Target, the antirestriction protein ArdA (possibly a single domain): MLKIYLTNLGKYNEGELIGEWVELPCTDDELEAVKERIGISDEPDENGNYYEEWFITDYETDIHGLEVGEYDNLDELNELAETLDDLDEYEREIVEAMISEGYSLDDALDGKDDCIIYYNCEDMEDVAREYAEETGLLDSIPKNLQSYFDFEAYGRDMSFEGHFVFTDKGNCVQIL

Starting binder, a 112-residue nanobody: EVQLVESGGGLVQAGGSLRLSCVASGINLGLGLLAWYRQPPGNERDWVATIVGSSTFYADSVKGRFTVSRDNAKNTLYLQMNSLEPEDTATYYCWDGESDIWGQGTLVTVSS

In silico complex, binder last:
Amino acid sequence: MLKIYLTNLGKYNEGELIGEWVELPCTDDELEAVKERIGISDEPDENGNYYEEWFITDYETDIHGLEVGEYDNLDELNELAETLDDLDEYEREIVEAMISEGYSLDDALDGKDDCIIYYNCEDMEDVAREYAEETGLLDSIPKNLQSYFDFEAYGRDMSFEGHFVFTDKGNCVQIL
Amino acid sequence: EVQLVESGGGLVQAGGSLRLSCVASGINLGLGLLAWYRQPPGNERDWVATIVGSSTFYADSVKGRFTVSRDNAKNTLYLQMNSLEPEDTATYYCWDGESDIWGQGTLVTVSS
């Protein structure tokens, strides 16, 4: 979910807040209808004033890590919203984690298949425990000795060798 | 073409010391699961020591005498063997747990 408040720039500079909430993604027709309703046109109004420019003055989103700038490209925001709607939940969590770390959408999409999600992890010790279970890391060690393994130290060392991002879903994404 | 190559074996008198090396190629040892095993003449291969991350584990028969370590800059696993006894005579093998690859072995003979 991504909603932006599309604002008439000229009216704003004249001291009037004229705008409308737009939910993305939207069609070109829907966008043009909003622009018309907030007074955006390449034709002068009845007083001969031109109001051709718009900007973004507010937004609401559940897309983790997304920030929307006042002059962000609307077509690019629309494409982002459309792309995220097409991802499954696994892919979306990875892409959102990468965006929160400063990756572009294109880089996130290119890299998502190399990333791994560790579920129910609050810290790197949790990640180390999950990694050990998934890979059988300790299986060759006698069982009576396995309890002495220092998962906290192993997780700390993992964090120095890799890139790990904890998500608001209580998971951890390893970015490769 | 993952390879492990052991070296450092030889003949040593009881009470002596020896350091075995295992150089890896085709993989990075990193934080991985690595172990030393040994096969005494005419016997089965026995577990000696394991290193995983910074944790080390030893068989009771070698605890306090042997030390396993790794040097990631050299991509090398080590086994320091002190206070050697004739029953330590064996072919020593390194093992990488991730790839399940063994080295060729290096013979250690401890004379009385």

The site spanned target residues T135 to E161, in helices and loops. It combined hydrophobic side chains (L137, I141, L145, F149, Y154, M158) with polar S140 and acidic D139, D150, D157 and E161. Numbering is sequential along each chain rather than by an antibody scheme, and every residue below numbered above 112 is the target's. All structures and binding outcomes here were computed, not measured.

The first mutant combined T50I and V52L in CDR2, and predicted affinity fell sharply. The binder's T50 had rested against target I141, and V52 against L137 and F149. The mutant could not be placed reliably on the target. Extra bulk may have crowded this patch, but neither replacement was tested alone.

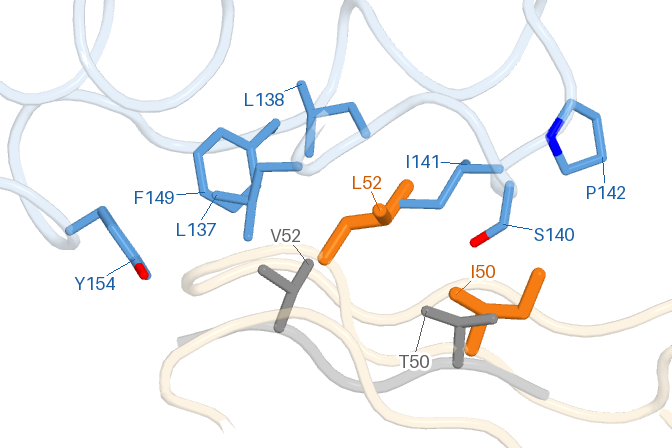
T50I and V52L overlaid on the starting pose near target L137, I141 and F149, with old side chains gray, new ones orange and target residues blue. In every panel, a dashed line is a polar contact in that particular model; a bond that most other predictions lack is treated as absent in the text.

L31G in CDR1, with S55R in CDR2, made the modelled interaction much weaker. L31 had lain against target Y154, D157, M158 and E161, hydrogen bonding to Y154 through its backbone, while S55 touched F149. No dependable pose emerged. Glycine removes the leucine's packing surface and arginine needs far more room than serine, so either could have been responsible.

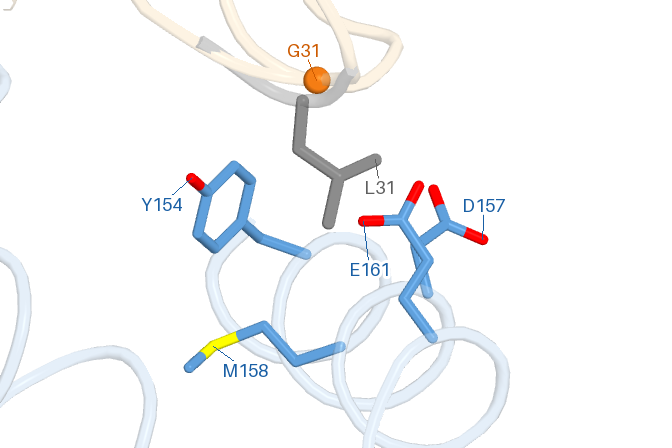
L31G superimposed on the starting pose beside target Y154, D157, M158 and E161.

F57W, in CDR2, was expected to reduce affinity. Tryptophan kept phenylalanine's contacts with target I141, L145 and F149 and added a hydrogen bond to the L145 backbone, while binder N72 gained one to E161. However, framework W47 lost P142 and L145, and L33 lost L137. The larger ring may have displaced its neighbors.

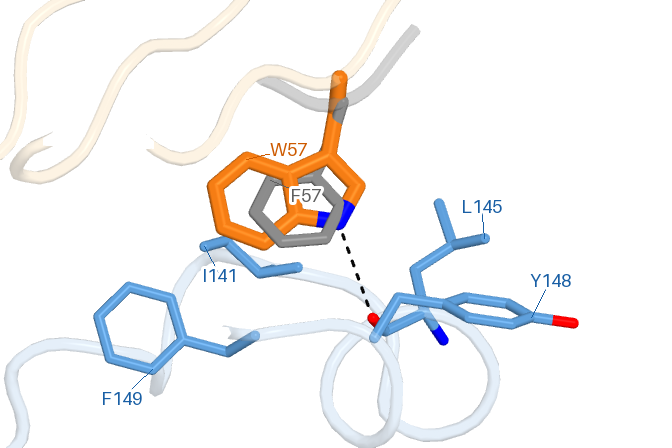
F57W with target I141, L145, Y148 and F149.

Pairing G30K in CDR1 with V52M in CDR2 was predicted to destabilize the complex greatly. G30 had only grazed target E161, whereas V52 sat against L137 and F149. Lysine might seem suited to the nearby acids, but the binding mode became uncertain, leaving no contacts by which to separate its effect from methionine's.

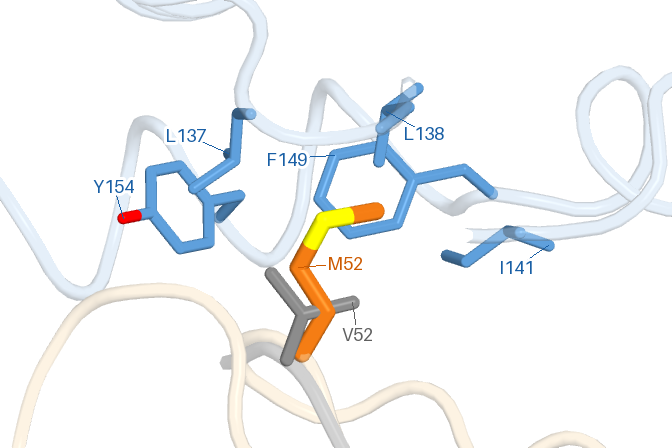
V52M overlaid on the starting pose near target L137, F149 and Y154.

S55N left predicted affinity about the same. Asparagine retained the contact with target F149 and reached D150, hydrogen bonding to its backbone. Binder V52 gained Y154 while L33 lost L137. The position evidently accepted another small polar residue, and S55 stayed.

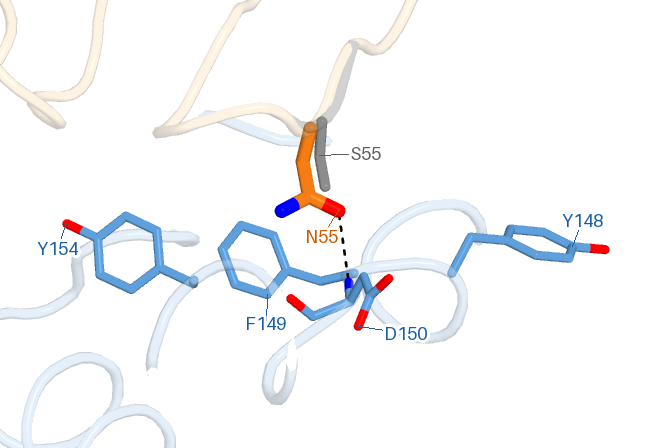
S55N with target F149, D150 and Y154.

The mutant carrying L33F in CDR1 and F57E in CDR2 was far inferior by the score. L33 had touched target L137, and F57 had covered I141, L145 and F149. No credible pose remained. A carboxylate is a poor match for that hydrophobic surface, although the added ring at 33 may also have contributed.

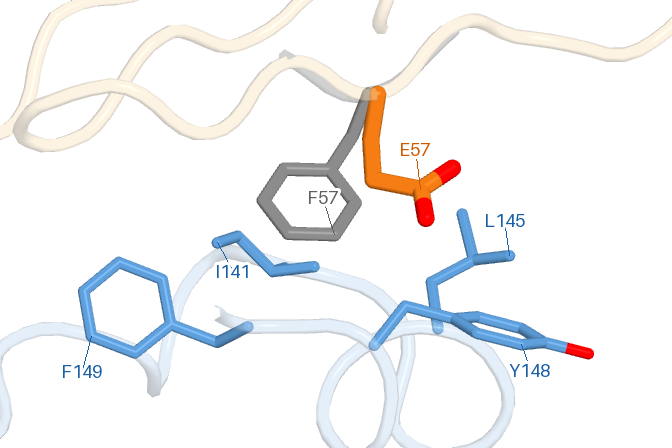
F57E superimposed on the starting pose near target I141, L145 and F149.

With L31Y and S55R together, predicted affinity dropped steeply. Both replacements enlarged contacting residues, L31 on the target's Y154 to E161 stretch and S55 beside F149, and the placement was again unreliable. Both mutants containing S55R fared this way, which casts suspicion on arginine without isolating it.

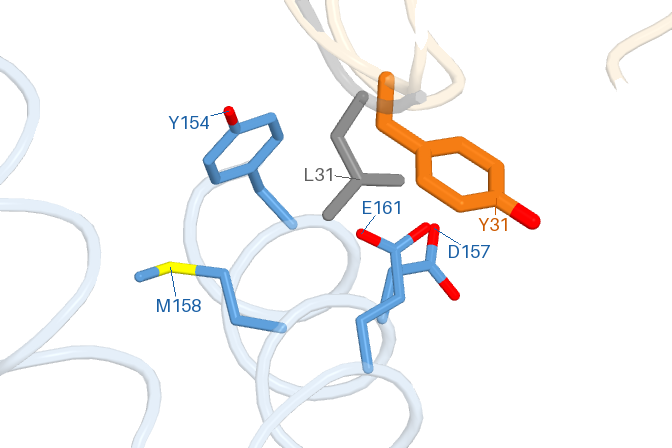
L31Y overlaid on the starting pose beside target Y154, D157, M158 and E161.

L33N was expected to enhance affinity. Leucine had simply touched target L137. Asparagine kept that contact and hydrogen bonded to both the L137 backbone and S140. Binder T50 also bonded to S140, and V52 reached Y154. Leucine may have been an awkward fit at this partly polar spot, though the gain need not have come from the new bonds. This mutant became the running best.

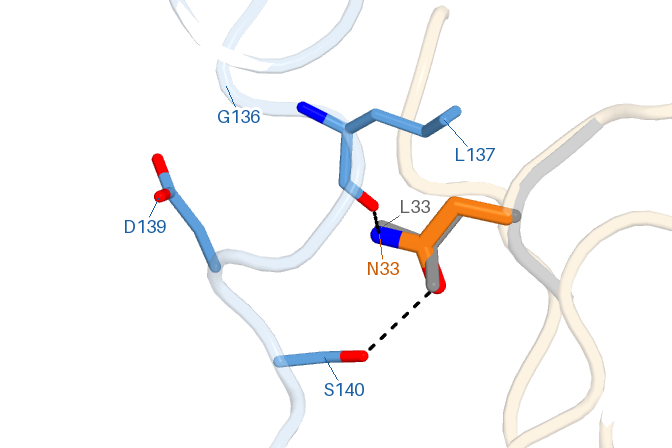
L33N with target L137 and S140.

Adding G30I in CDR1 and G97K in CDR3 made the modelled interaction stronger. Neither glycine had held a steady contact. I30 now lay against target D157 and E161, while K97 lay along L137 and S140 and hydrogen bonded to the G136 backbone. Binder S55 gained a bond to the D150 backbone, although N33 lost its packing against L137 and T50 its bond to S140. The new side chains probably helped by widening the interface, but their shares are unknown. Both joined the running best.

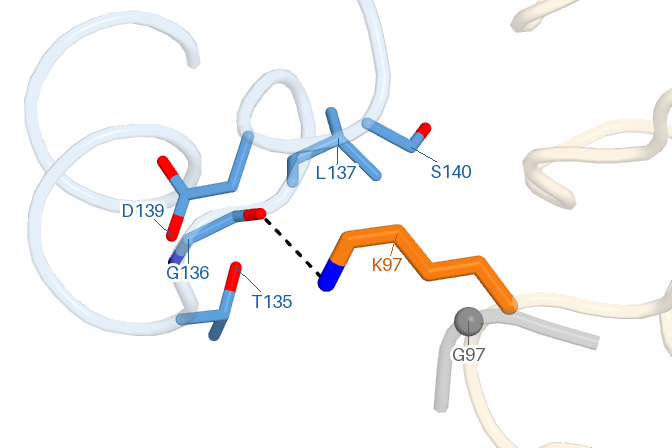
G97K with target G136, L137 and S140.

L31Y with Y58I in CDR2 was inferior to the running best by the score. Y31 kept its backbone bond to target Y154 and added a bond to the M158 backbone, but packed only against M158, giving up leucine's packing with Y154, D157 and E161. Position 58 merely brushed L145 before and after. The lost packing is the likelier cause, though Y58I cannot be excluded.

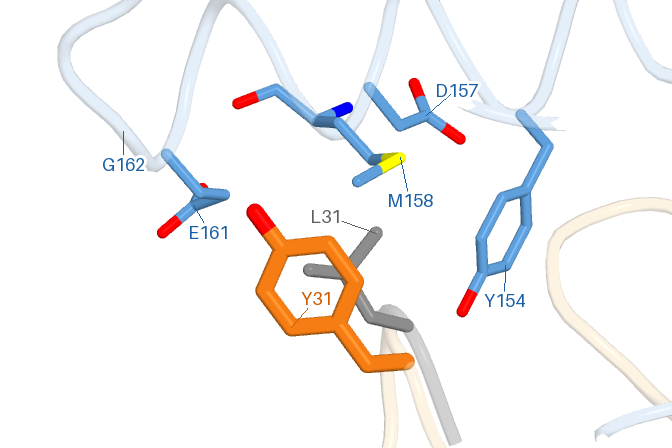
L31Y with target Y154, D157, M158 and E161.

K97H, in CDR3, produced no clear change in predicted affinity. Histidine preserved the bond to the target's G136 backbone and the contact with L137, but not that with S140. A full positive charge therefore seemed unnecessary here. K97 was retained.

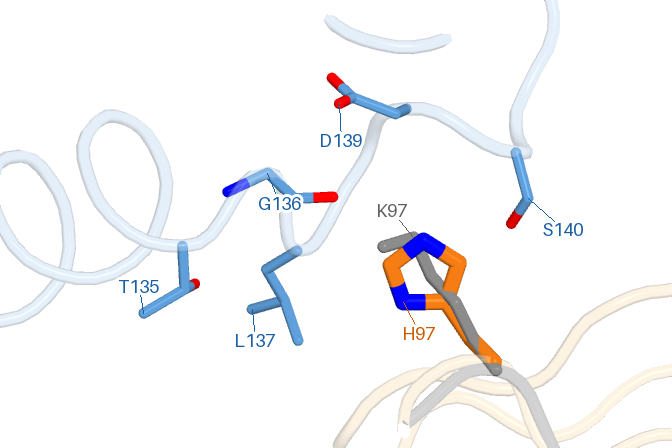
K97H with target G136, L137 and S140.

N33S in CDR1 was about level with the running best by the score. Serine made the same hydrogen bonds as asparagine, to the target's L137 backbone and S140. Binder T50 gained S140 and V52 gained I141, while I30 lost D157, S55 its D150 bond and K97 its L137 contact. These shifts apparently balanced, and N33 stayed.

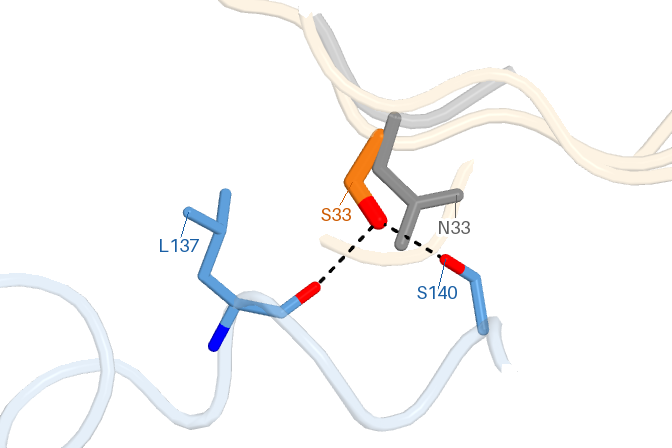
N33S with target L137 and S140.

After G53N in CDR2, the modelled interaction was about as strong as before. Glycine had scarcely reached target Y154, whereas asparagine rested against it and hydrogen bonded to D157. Binder N28 gained a bond to E161, but I30 lost that residue. The extra polar bonds perhaps only repaid the cost of shedding water, and the replacement was not kept.

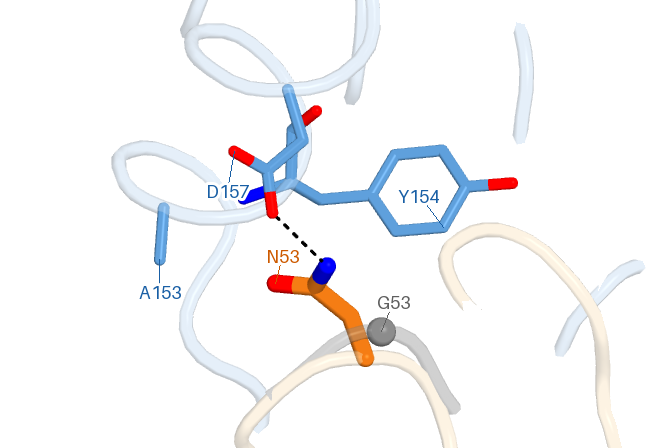
G53N with target A153, Y154 and D157.

N28T and N33S, both in CDR1, together left predicted affinity essentially unchanged. N28 had only skimmed target E161, and T28 had no lasting contact. S33 again bonded to the L137 backbone and S140, and also packed against L137. Nearby contacts shifted much as with N33S alone, except that K97 lost its G136 bond rather than its L137 contact. Position 28 seemed to matter little, and neither replacement was adopted.

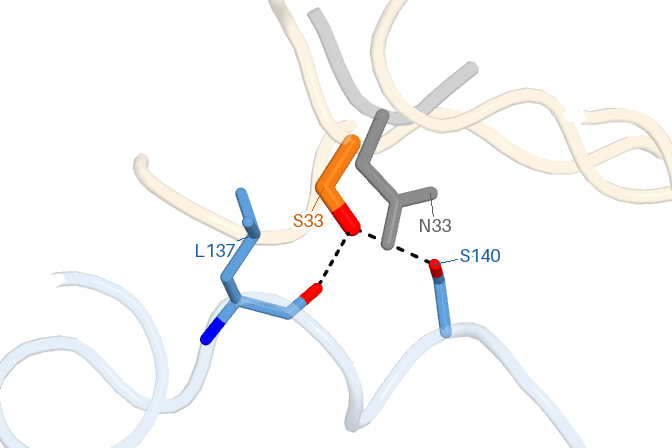
N33S, from the mutant also carrying N28T, with target L137 and S140.

N33V was predicted neither to stabilize nor to destabilize the complex appreciably. Valine touched target L137 but lost both of asparagine's hydrogen bonds, and binder K97 lost L137. Those bonds thus appeared dispensable in this background. Asparagine, serine and valine are all smaller than leucine, which suggests that size mattered more than polarity. N33 remained.

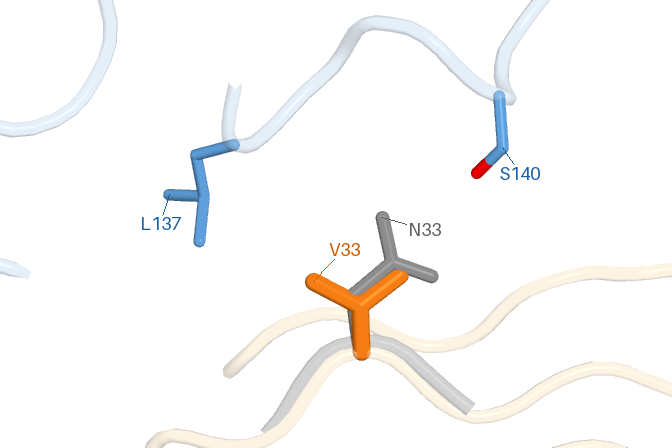
N33V with target L137 and S140.

F57I, in CDR2, was expected to reduce affinity greatly. In the running best, F57 met target I141, L145, Y148 and F149, but isoleucine reached only I141 and L145. Binder S55 also lost its D150 bond, and K97 traded L137 for D139. Hydrophobicity alone seemed insufficient: phenylalanine probably spanned the patch to the target's aromatic residues without tryptophan's excess bulk.

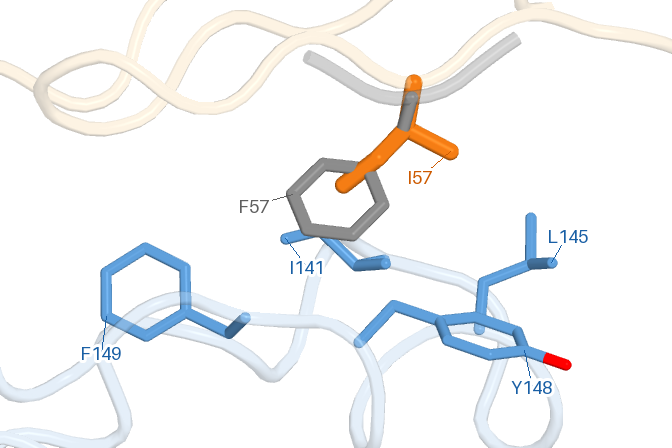
F57I with target I141, L145, Y148 and F149.

The best design overall carried G30I, L33N and G97K: EVQLVESGGGLVQAGGSLRLSCVASGINLILGNLAWYRQPPGNERDWVATIVGSSTFYADSVKGRFTVSRDNAKNTLYLQMNSLEPEDTATYYCWDKESDIWGQGTLVTVSS

It was far superior to the start by the score, and its predicted interface was moderately confident.

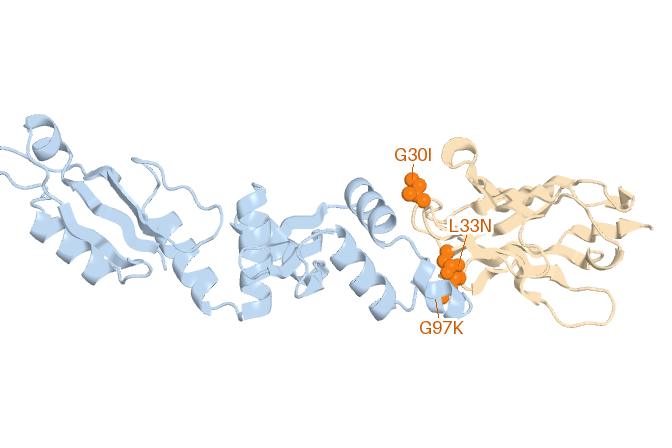
The whole final complex, with the target pale blue, the binder pale orange and side chains that differ from the start as orange spheres.

Against this target, the predictions favored phenylalanine at binder position 57 over target I141, L145, Y148 and F149, with W47, T50 and V52 covering the adjoining hydrophobic surface. They appeared to favor leucine at 31 against Y154 and M158, a compact residue at 33 (asparagine, serine or valine) beside L137 and S140, and serine or asparagine at 55. Isoleucine at 30 and lysine at 97 were favored as a pair, with histidine serving about equally at 97.

The clearest replacements to avoid were tryptophan and isoleucine at 57. Glutamate there, larger residues at 50 and 52, glycine or tyrosine at 31, arginine at 55, phenylalanine at 33, lysine at 30 and isoleucine at 58 were disfavored only in pairs, so the evidence against each is weaker. Extra hydrogen bonds did not reliably raise predicted affinity, and mutants that gained them while losing hydrophobic packing could come out behind.